# Nanobody design against a Roseivirga carrier domain-containing protein

A methionine offers its long, flexible, nonpolar side chain from a helix of the target, a carrier domain-containing protein from an unclassified Roseivirga. The site also includes aromatic rings, isoleucines and several acidic residues. All structures and binding changes described here are computed predictions, not experimental observations.

Target sequence: MTIEEIVSEVFNVSKEEVTEEKKFFDFAAWDSMSHMMLITTVEDSFQIQFEGEEIITMETIGQLKTLVSEKSTK

Starting nanobody: QVQLVESGGGLVQAGGSLRLSCAASGNILGVYINGWYRQTPGSQRELVATILSAPGSDAGNTNYVDSVKGRFTISGDNAKNTVYLQMSSLKPEDTAVYYCNLFIRDRGLRKLPDYWGQGTQVTVSS

Folding the sequences together gives this model.
């Protein structure tokens, strides 16, 4: 799944609303549970692990995509 | 197990301030989100503010719903396992029961472990 597909599913929004500058908190469906679901789903889908510092500082879709790209590149 | 105890609620005049506390008992390991939610009778629980934290790190991302931005501040004291909600410039529409929530990332259980306090009443008189 793409990051846009995961975000669209977790926050129940269209993929057009999933832009790189969008903050997670600005999604109407965002709460503590949906945030942790997003993190876990991305880790499982891309077979990566985020560090605690990365999770607590991540704010936007663009930052998420950058971290995923960095951790997936060999 | 984690248990949460809220305190600091009460009656305050409009324009006043209150500081809510949420003390967690037990060991918290891993990344977690502390949140404050509020609820009025007949409505669903509404998110107010969140703070993301990890053991050994300064508190990270804080977020606020638009209705409280600039008036409320969420903060943490990791040494005391306590999260605070400083509420200033209170309005009658802030009247609600305030609940503390702790949501812990737990990869091993796949269950979404979350904990809720019993709630503390905040009443803002006009």
């Amino acid at each position: 799944m793409t990051i846009e597909e995961i975000v669209s599913e977790v926050f129940n929004v269209s993929k057009e609303e999933v832009t790189e500058e969008k903050k997670f908190f600005d999604f109407a469906a965002w709460d503590s549970m949906s945030h942790m679901m997003l993190i876990t789903t991305v880790e499982d889908s891309f077979q990566i692990q985020f560090e605690g510092e990365e999770i607590i500082t991540m704010e936007t879709i663009g930052q998420l995509k950058t971290l995923v790209s960095e951790k997936s590149t060999k | 197990q984690v248990q949460l105890v809220e305190s600091g609620g009460g009656l305050v005049q409009a324009g006043g301030s209150l500081r809510l506390s949420c003390a967690a008992s037990g060991n918290i390991l891993g990344v977690y989100i502390n949140g404050w939610y509020r609820q009025t009778p007949g409505s669903q629980r509404e998110l107010v503010a969140t703070i993301l934290s990890a053991p050994g790190s300064d508190a990270g991302n804080t977020n606020y719903v638009d209705s409280v931005k600039g008036r409320f501040t969420i903060s943490g004291d990791n040494a005391k396992n306590t999260v605070y909600l400083q509420m200033s410039s209170l309005k009658p529409e802030d009247t609600a029961v305030y609940y503390c929530n702790l949501f812990i990332r737990d990869r091993g259980l796949r269950k979404l472990p979350d904990y809720w306090g019993q709630g503390t009443q905040v009443t803002v008189s006009s």

Numbering runs sequentially along each chain, without an antibody scheme. That methionine, target Met36, initially meets binder Ile33 in CDR1 and Arg105 in CDR3. The binder's CDR2 covers target Ile56, while its framework rests against target Phe25 and Trp30. Every mutation is in the binder, and each step is compared with the template, the best design so far.

Step 1. V31P, L52Y, S57E and R105Q together rank lower, so the starting design remains the template. There, binder Val31 lies against target Gly52 and Ile55, binder Leu52 meets target Ile56, and binder Arg105 forms a salt bridge with target Glu43. The variant cannot be placed reliably. Glutamine gives up the bridging charge, and the new glutamate may repel target Glu53.

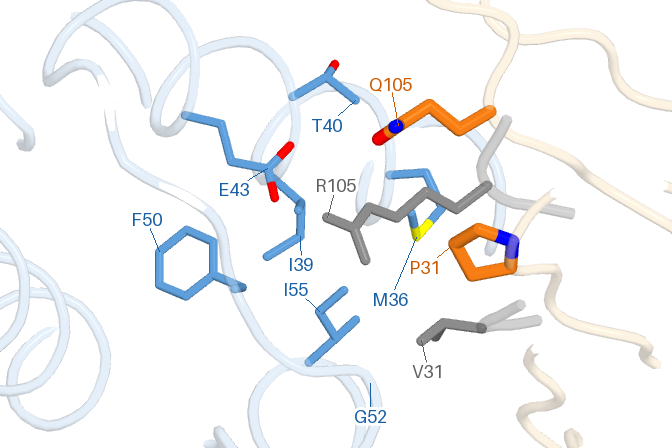
R105Q and V31P near target Met36, Glu43, Gly52 and Ile55, with old side chains gray, new ones orange and target residues blue. Each close-up shows one of several predicted models, with close polar atoms joined by dashes; the text counts only contacts that most of the models share.

Step 2. S57W with F103D gives a poorer predicted binder and is dropped. Binder Ser57 only grazes target Glu53 and Ile56, whereas binder Phe103 in CDR3 covers target Ser32 and Met33. The new contacts are uncertain, but a charged aspartate is probably a poor substitute for a ring beside methionine.

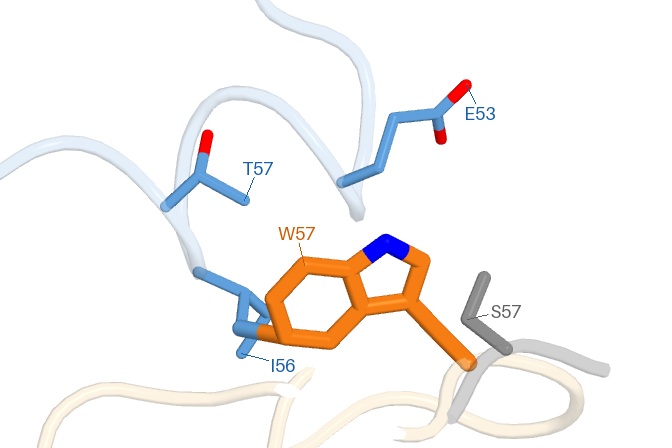
S57W beside target Glu53, Ile56 and Thr57.

Step 3. The CDR2 pair S53M and D58M ranks lower and is set aside. Binder Ser53 brushes target Ile56, and binder Asp58 has no lasting partner. Both polar residues become greasy ones, but without a dependable pose the contacts do not explain the result.

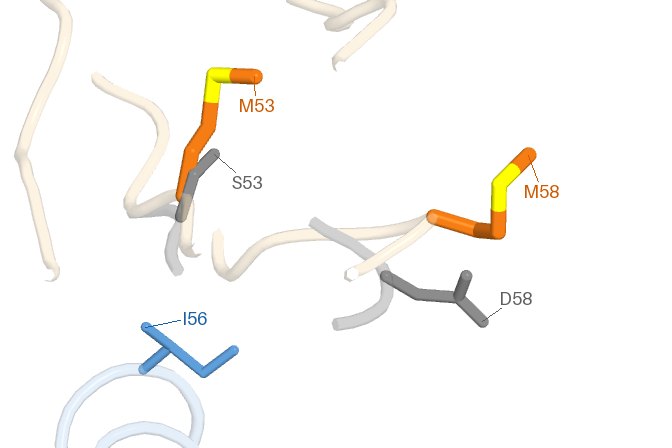
D58M and S53M near target Ile56, with the variant laid onto the template's pose.

Step 4. Combining I33S and L52F makes a poorer predicted binder, leaving the template unchanged. Binder Ile33 nestles against target Ser32, His35 and Met36. Serine offers far less nonpolar surface, while the phenylalanine may crowd target Ile56. Both ideas are inferences, since the variant has no trustworthy placement.

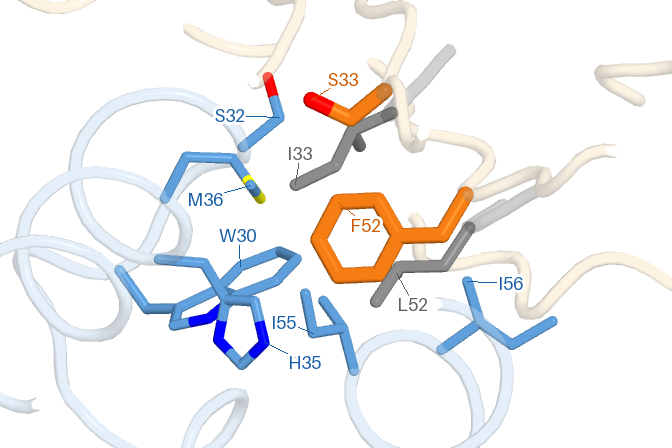
L52F and I33S among target Ser32, His35, Met36 and Ile56.

Step 5. With A54L and P113S, the design ranks far higher and becomes the template. Binder Ala54 touches target Gly52 and Ile56; leucine keeps both and also reaches target Glu53. Glycine leaves a helix surface open, which a longer side chain can plausibly cover. Binder position 113 has no steady contact either way, though removing proline could reshape CDR3. Elsewhere, binder Arg110 gains a salt bridge with target Glu43 and binder Val31 reaches target Met36, while binder Arg105 leaves target Ile55 and binder Arg107 loses its hydrogen bond to target Gln49. Neither mutation can take sole credit.

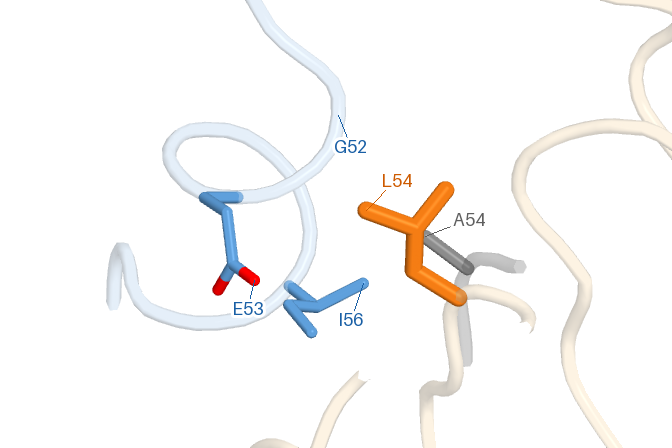
A54L beside target Gly52, Glu53 and Ile56.

Step 6. L52Y, N101Y, F103P and L112N yield a far poorer predicted binder and are discarded. In the template, binder Phe103 and Leu112 both lean on target Met36, and binder Asn101 skims target Ser32. No reliable pose emerges. Proline and asparagine probably strip nonpolar cover from the methionine, and the tyrosines may be hard to accommodate.

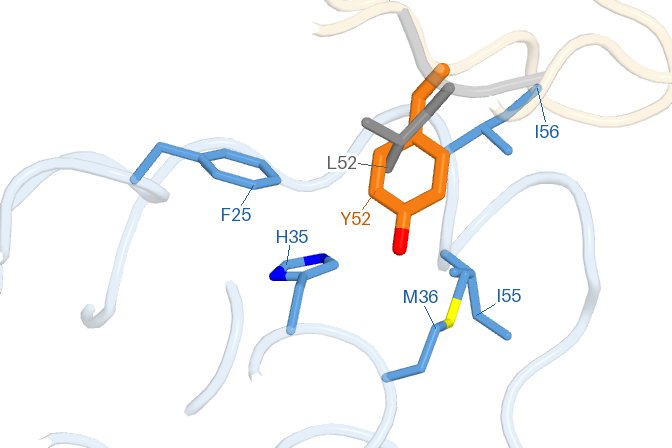
L52Y near target Phe25, His35 and Ile56, with the variant laid onto the template's pose.

Step 7. The set V31I, S57G, D58S and F103R ranks far lower, so the template stays. Binder Val31 already touches target Met36, Gly52, Ile55 and Ile56, perhaps leaving little room to grow. Glycine lacks the hydroxyl of binder Ser57, which now hydrogen-bonds to target Glu53, and arginine would bring charge beside target Met33 and Met36. The variant's placement is too uncertain to confirm any of this.

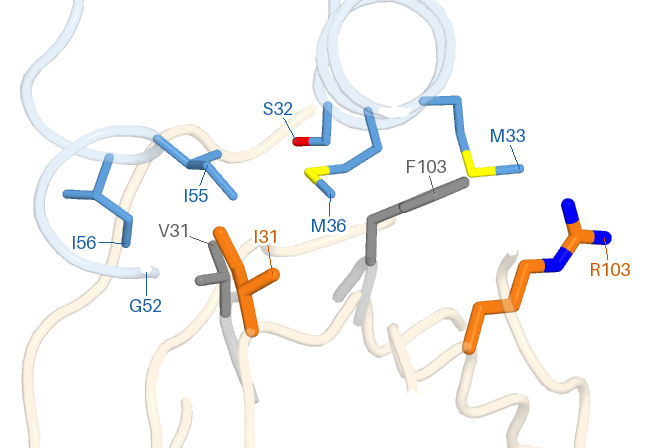
V31I and F103R with target Met33, Met36, Ile55 and Ile56.

Step 8. I33F plus L52F is a far poorer predicted binder and is not kept. The ring at binder position 52 adds target Trp30 and His35 to the Ile56 contact. Binder Phe33, however, retains only target Met36, losing Ser32 and His35. Binder Val31 and Phe103 also leave that methionine, and binder Arg110 loses its bridge to target Glu43. The added bulk seems to disturb the surrounding fit.

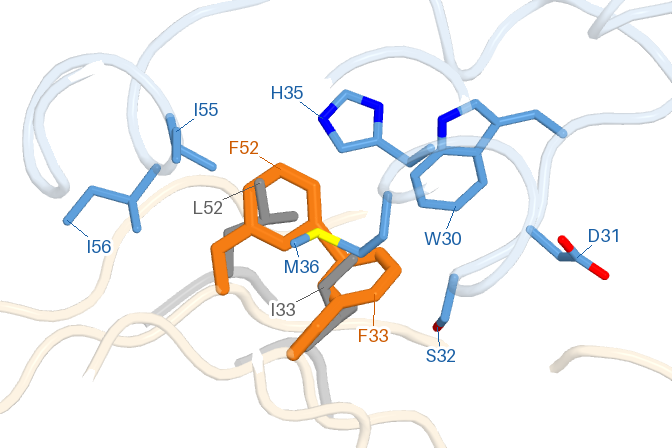
I33F and L52F among target Trp30, His35, Met36 and Ile56.

Step 9. L29D and L52I rank higher, and both enter the template. Binder position 29 in CDR1 has no steady contact before or after, and binder Ile52 meets target Ile56 as leucine does. Binder Asn61 even loses its backbone-to-backbone hydrogen bond with target Ile56 and its packing against Thr57. Isoleucine's branching or a more polar CDR1 might help, but the contacts do not account for the gain.

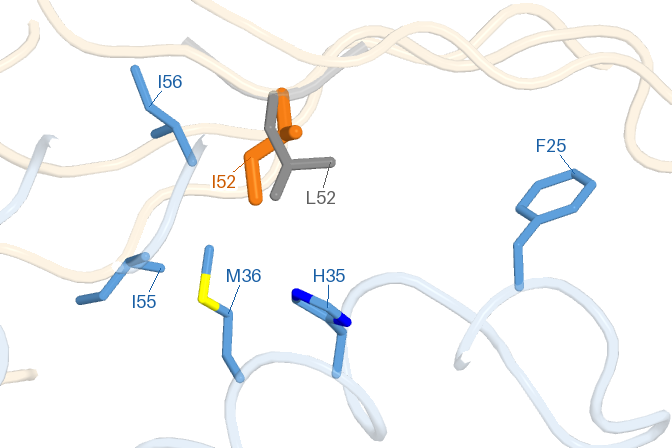
L52I near target His35, Ile55 and Ile56.

Step 10. Introducing T50F and R105P ranks the design far lower, and neither is retained. Binder Thr50 touches target Trp30; phenylalanine reaches target Phe25 too. Proline at binder position 105 still meets target Met36 but forfeits arginine's hydrogen bond to Thr40 and salt bridge with Glu43. The pose shifts, and binder Val31 and Ile33 lose the methionine. Extra aromatic contact apparently cannot repay these losses.

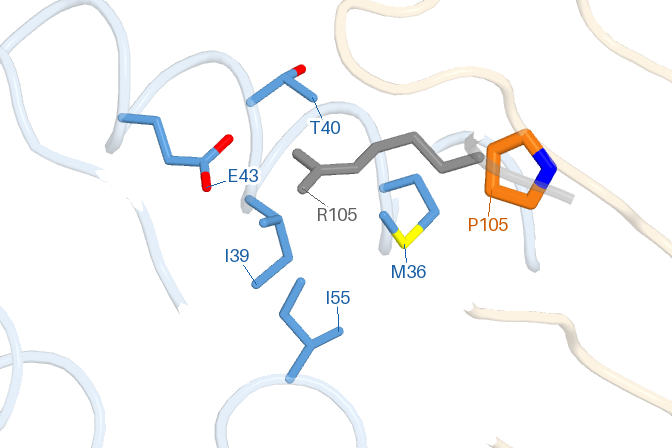
R105P beside target Met36, Thr40 and Glu43.

Step 11. I52W, S53A, S57K and F103S produce a far poorer predicted binder, so the template stands. Tryptophan spreads from target Ile56 onto His35, Met36 and Ile55, alanine still grazes Ile56, and lysine turns the hydrogen bond with target Glu53 into a salt bridge. But binder Ser103 keeps only target Ser32, abandoning Met33 and Met36, and binder Val31 loses target Met36 and Ile56. The lost nonpolar packing may outweigh the additions.

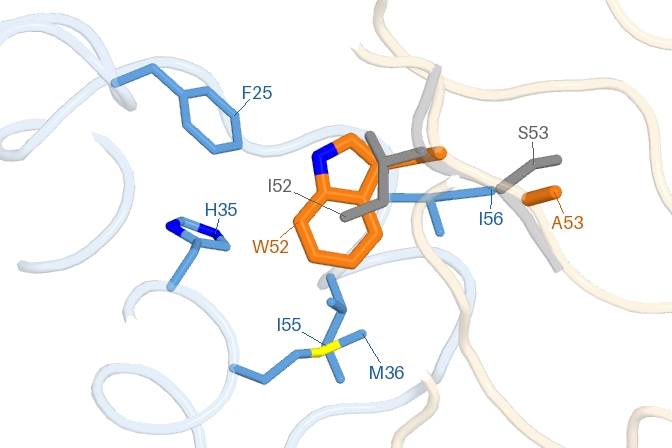
I52W and S53A near target His35, Met36, Ile55 and Ile56.

Step 12. T50V with S53Y ranks lower and is dropped. Valine preserves the contact with target Trp30, and tyrosine, despite its size, only skims target Ile56. The cost may be indirect: binder Ile52 and Asn61 replace Leu47 against target Phe25, while hydrogen bonds to target Glu53 and the Thr57 backbone disappear.

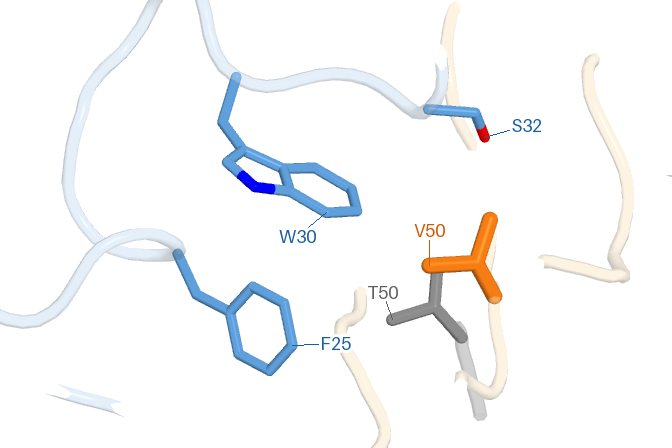
T50V beside target Phe25, Trp30 and Ser32.

Step 13. S57R and R110G make a poorer predicted binder and are not carried forward. Binder Arg57 forms a salt bridge with target Glu53 in place of serine's hydrogen bond, while glycine erases binder Arg110's bridges to target Glu43 and Asp44. Binder Val31, Leu47 and Leu54 also lose some packing. Positive charge appears more useful in CDR3, although the mutations are not tested separately.

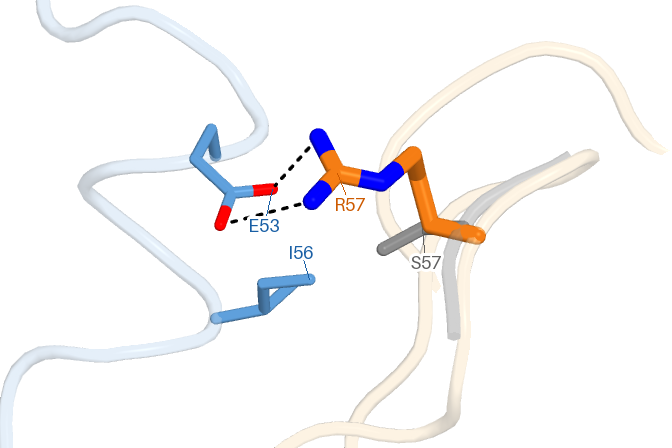
S57R near target Glu53 and Ile56.

Step 14. N34T, I104L, G108V and L109G give a better predicted binder, which becomes the template. None of these CDR1 and CDR3 positions steadily touches the target, before or after. Binder Asn61 regains its backbone-to-backbone hydrogen bond with target Ile56. The mutations may adjust how the loops sit, but step 9 improves while losing that same bond, so the explanation remains open.

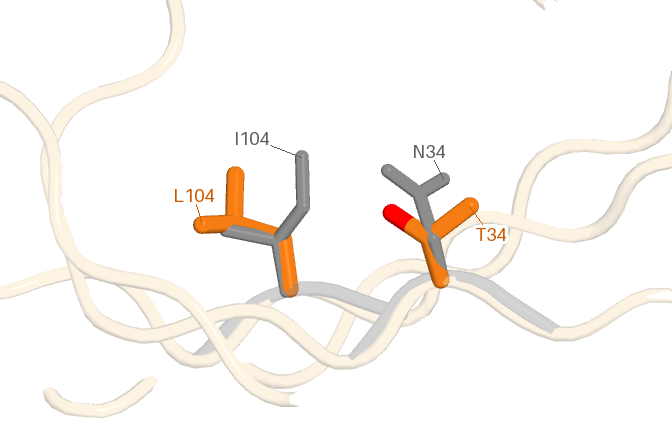
N34T and I104L, with no target residue close enough to be drawn.

Step 15. Together, L54F and S57D rank far lower and are discarded. Phenylalanine keeps target Gly52 and Ile56 but loses leucine's contact with Glu53. Aspartate gives up serine's hydrogen bond to that glutamate and probably repels it. Binder Asn61 also loses hydrogen bonds to the backbone of target Ile56 and Thr57, suggesting that the disturbance spreads.

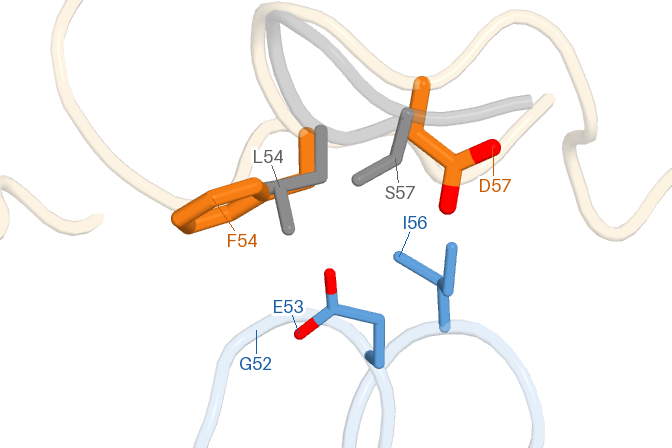
L54F and S57D beside target Gly52, Glu53 and Ile56.

Step 16. The variant with Y32S, I52Y, D58T and L112Q ranks lower, leaving the template in place. Binder Tyr52 keeps target Ile56 and adds packing and a hydrogen bond with target His35. Binder positions 32 and 58 lose their faint contacts, and binder Gln112 merely brushes target Met36, Met37 and Thr40. Replacing leucine's packing against Met36 with a polar amide is a plausible cost.

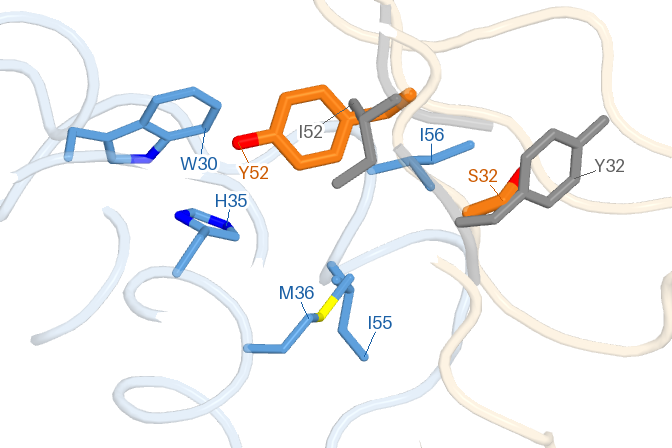
I52Y and Y32S among target Trp30, His35, Met36 and Ile56.

The best design is the template from step 14, carrying L29D, N34T, L52I, A54L, I104L, G108V, L109G and P113S. It ranks far higher than the start, and its interface is predicted with confidence.

Final nanobody: QVQLVESGGGLVQAGGSLRLSCAASGNIDGVYITGWYRQTPGSQRELVATIISLPGSDAGNTNYVDSVKGRFTISGDNAKNTVYLQMSSLKPEDTAVYYCNLFLRDRVGRKLSDYWGQGTQVTVSS

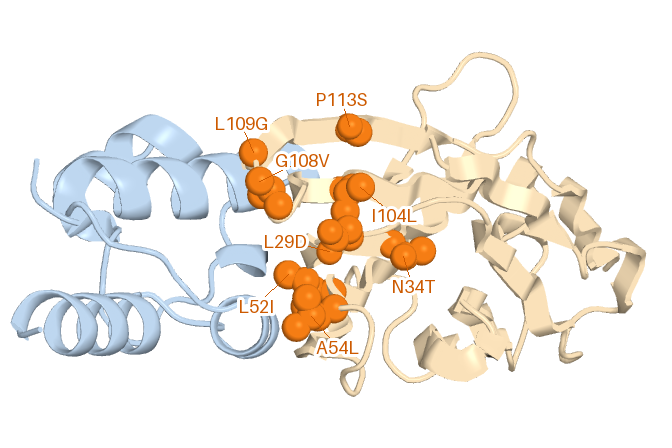
The whole final complex, with the target pale blue, the binder pale orange and side chains that differ from the start as orange spheres.

For this target, the predictions favor nonpolar cover around Met36, supplied by binder Val31, Ile33, Phe103 and Leu112. They also favor medium-sized aliphatic side chains, binder Ile52 and Leu54, against target Ile56. Binder Leu47, Thr50 and Asn63 cover the aromatic patch of target Phe25 and Trp30.

Around this packing, the favored design keeps binder Arg105 and Arg110 facing the acidic patch of target Glu43 and Asp44. Small, neutral binder Ser57 hydrogen-bonds to target Glu53, and binder Asn61 holds the target backbone from Ile56 to Met58.

The predictions disfavor designs that put aromatic rings at binder position 52 or 54, or replace binder Ile33, Ser57, Phe103, Leu112 or either bridging arginine. Because every step combines mutations, these are trends rather than isolated effects. Preserving the existing fit generally fares better than adding bulk to collect new contacts.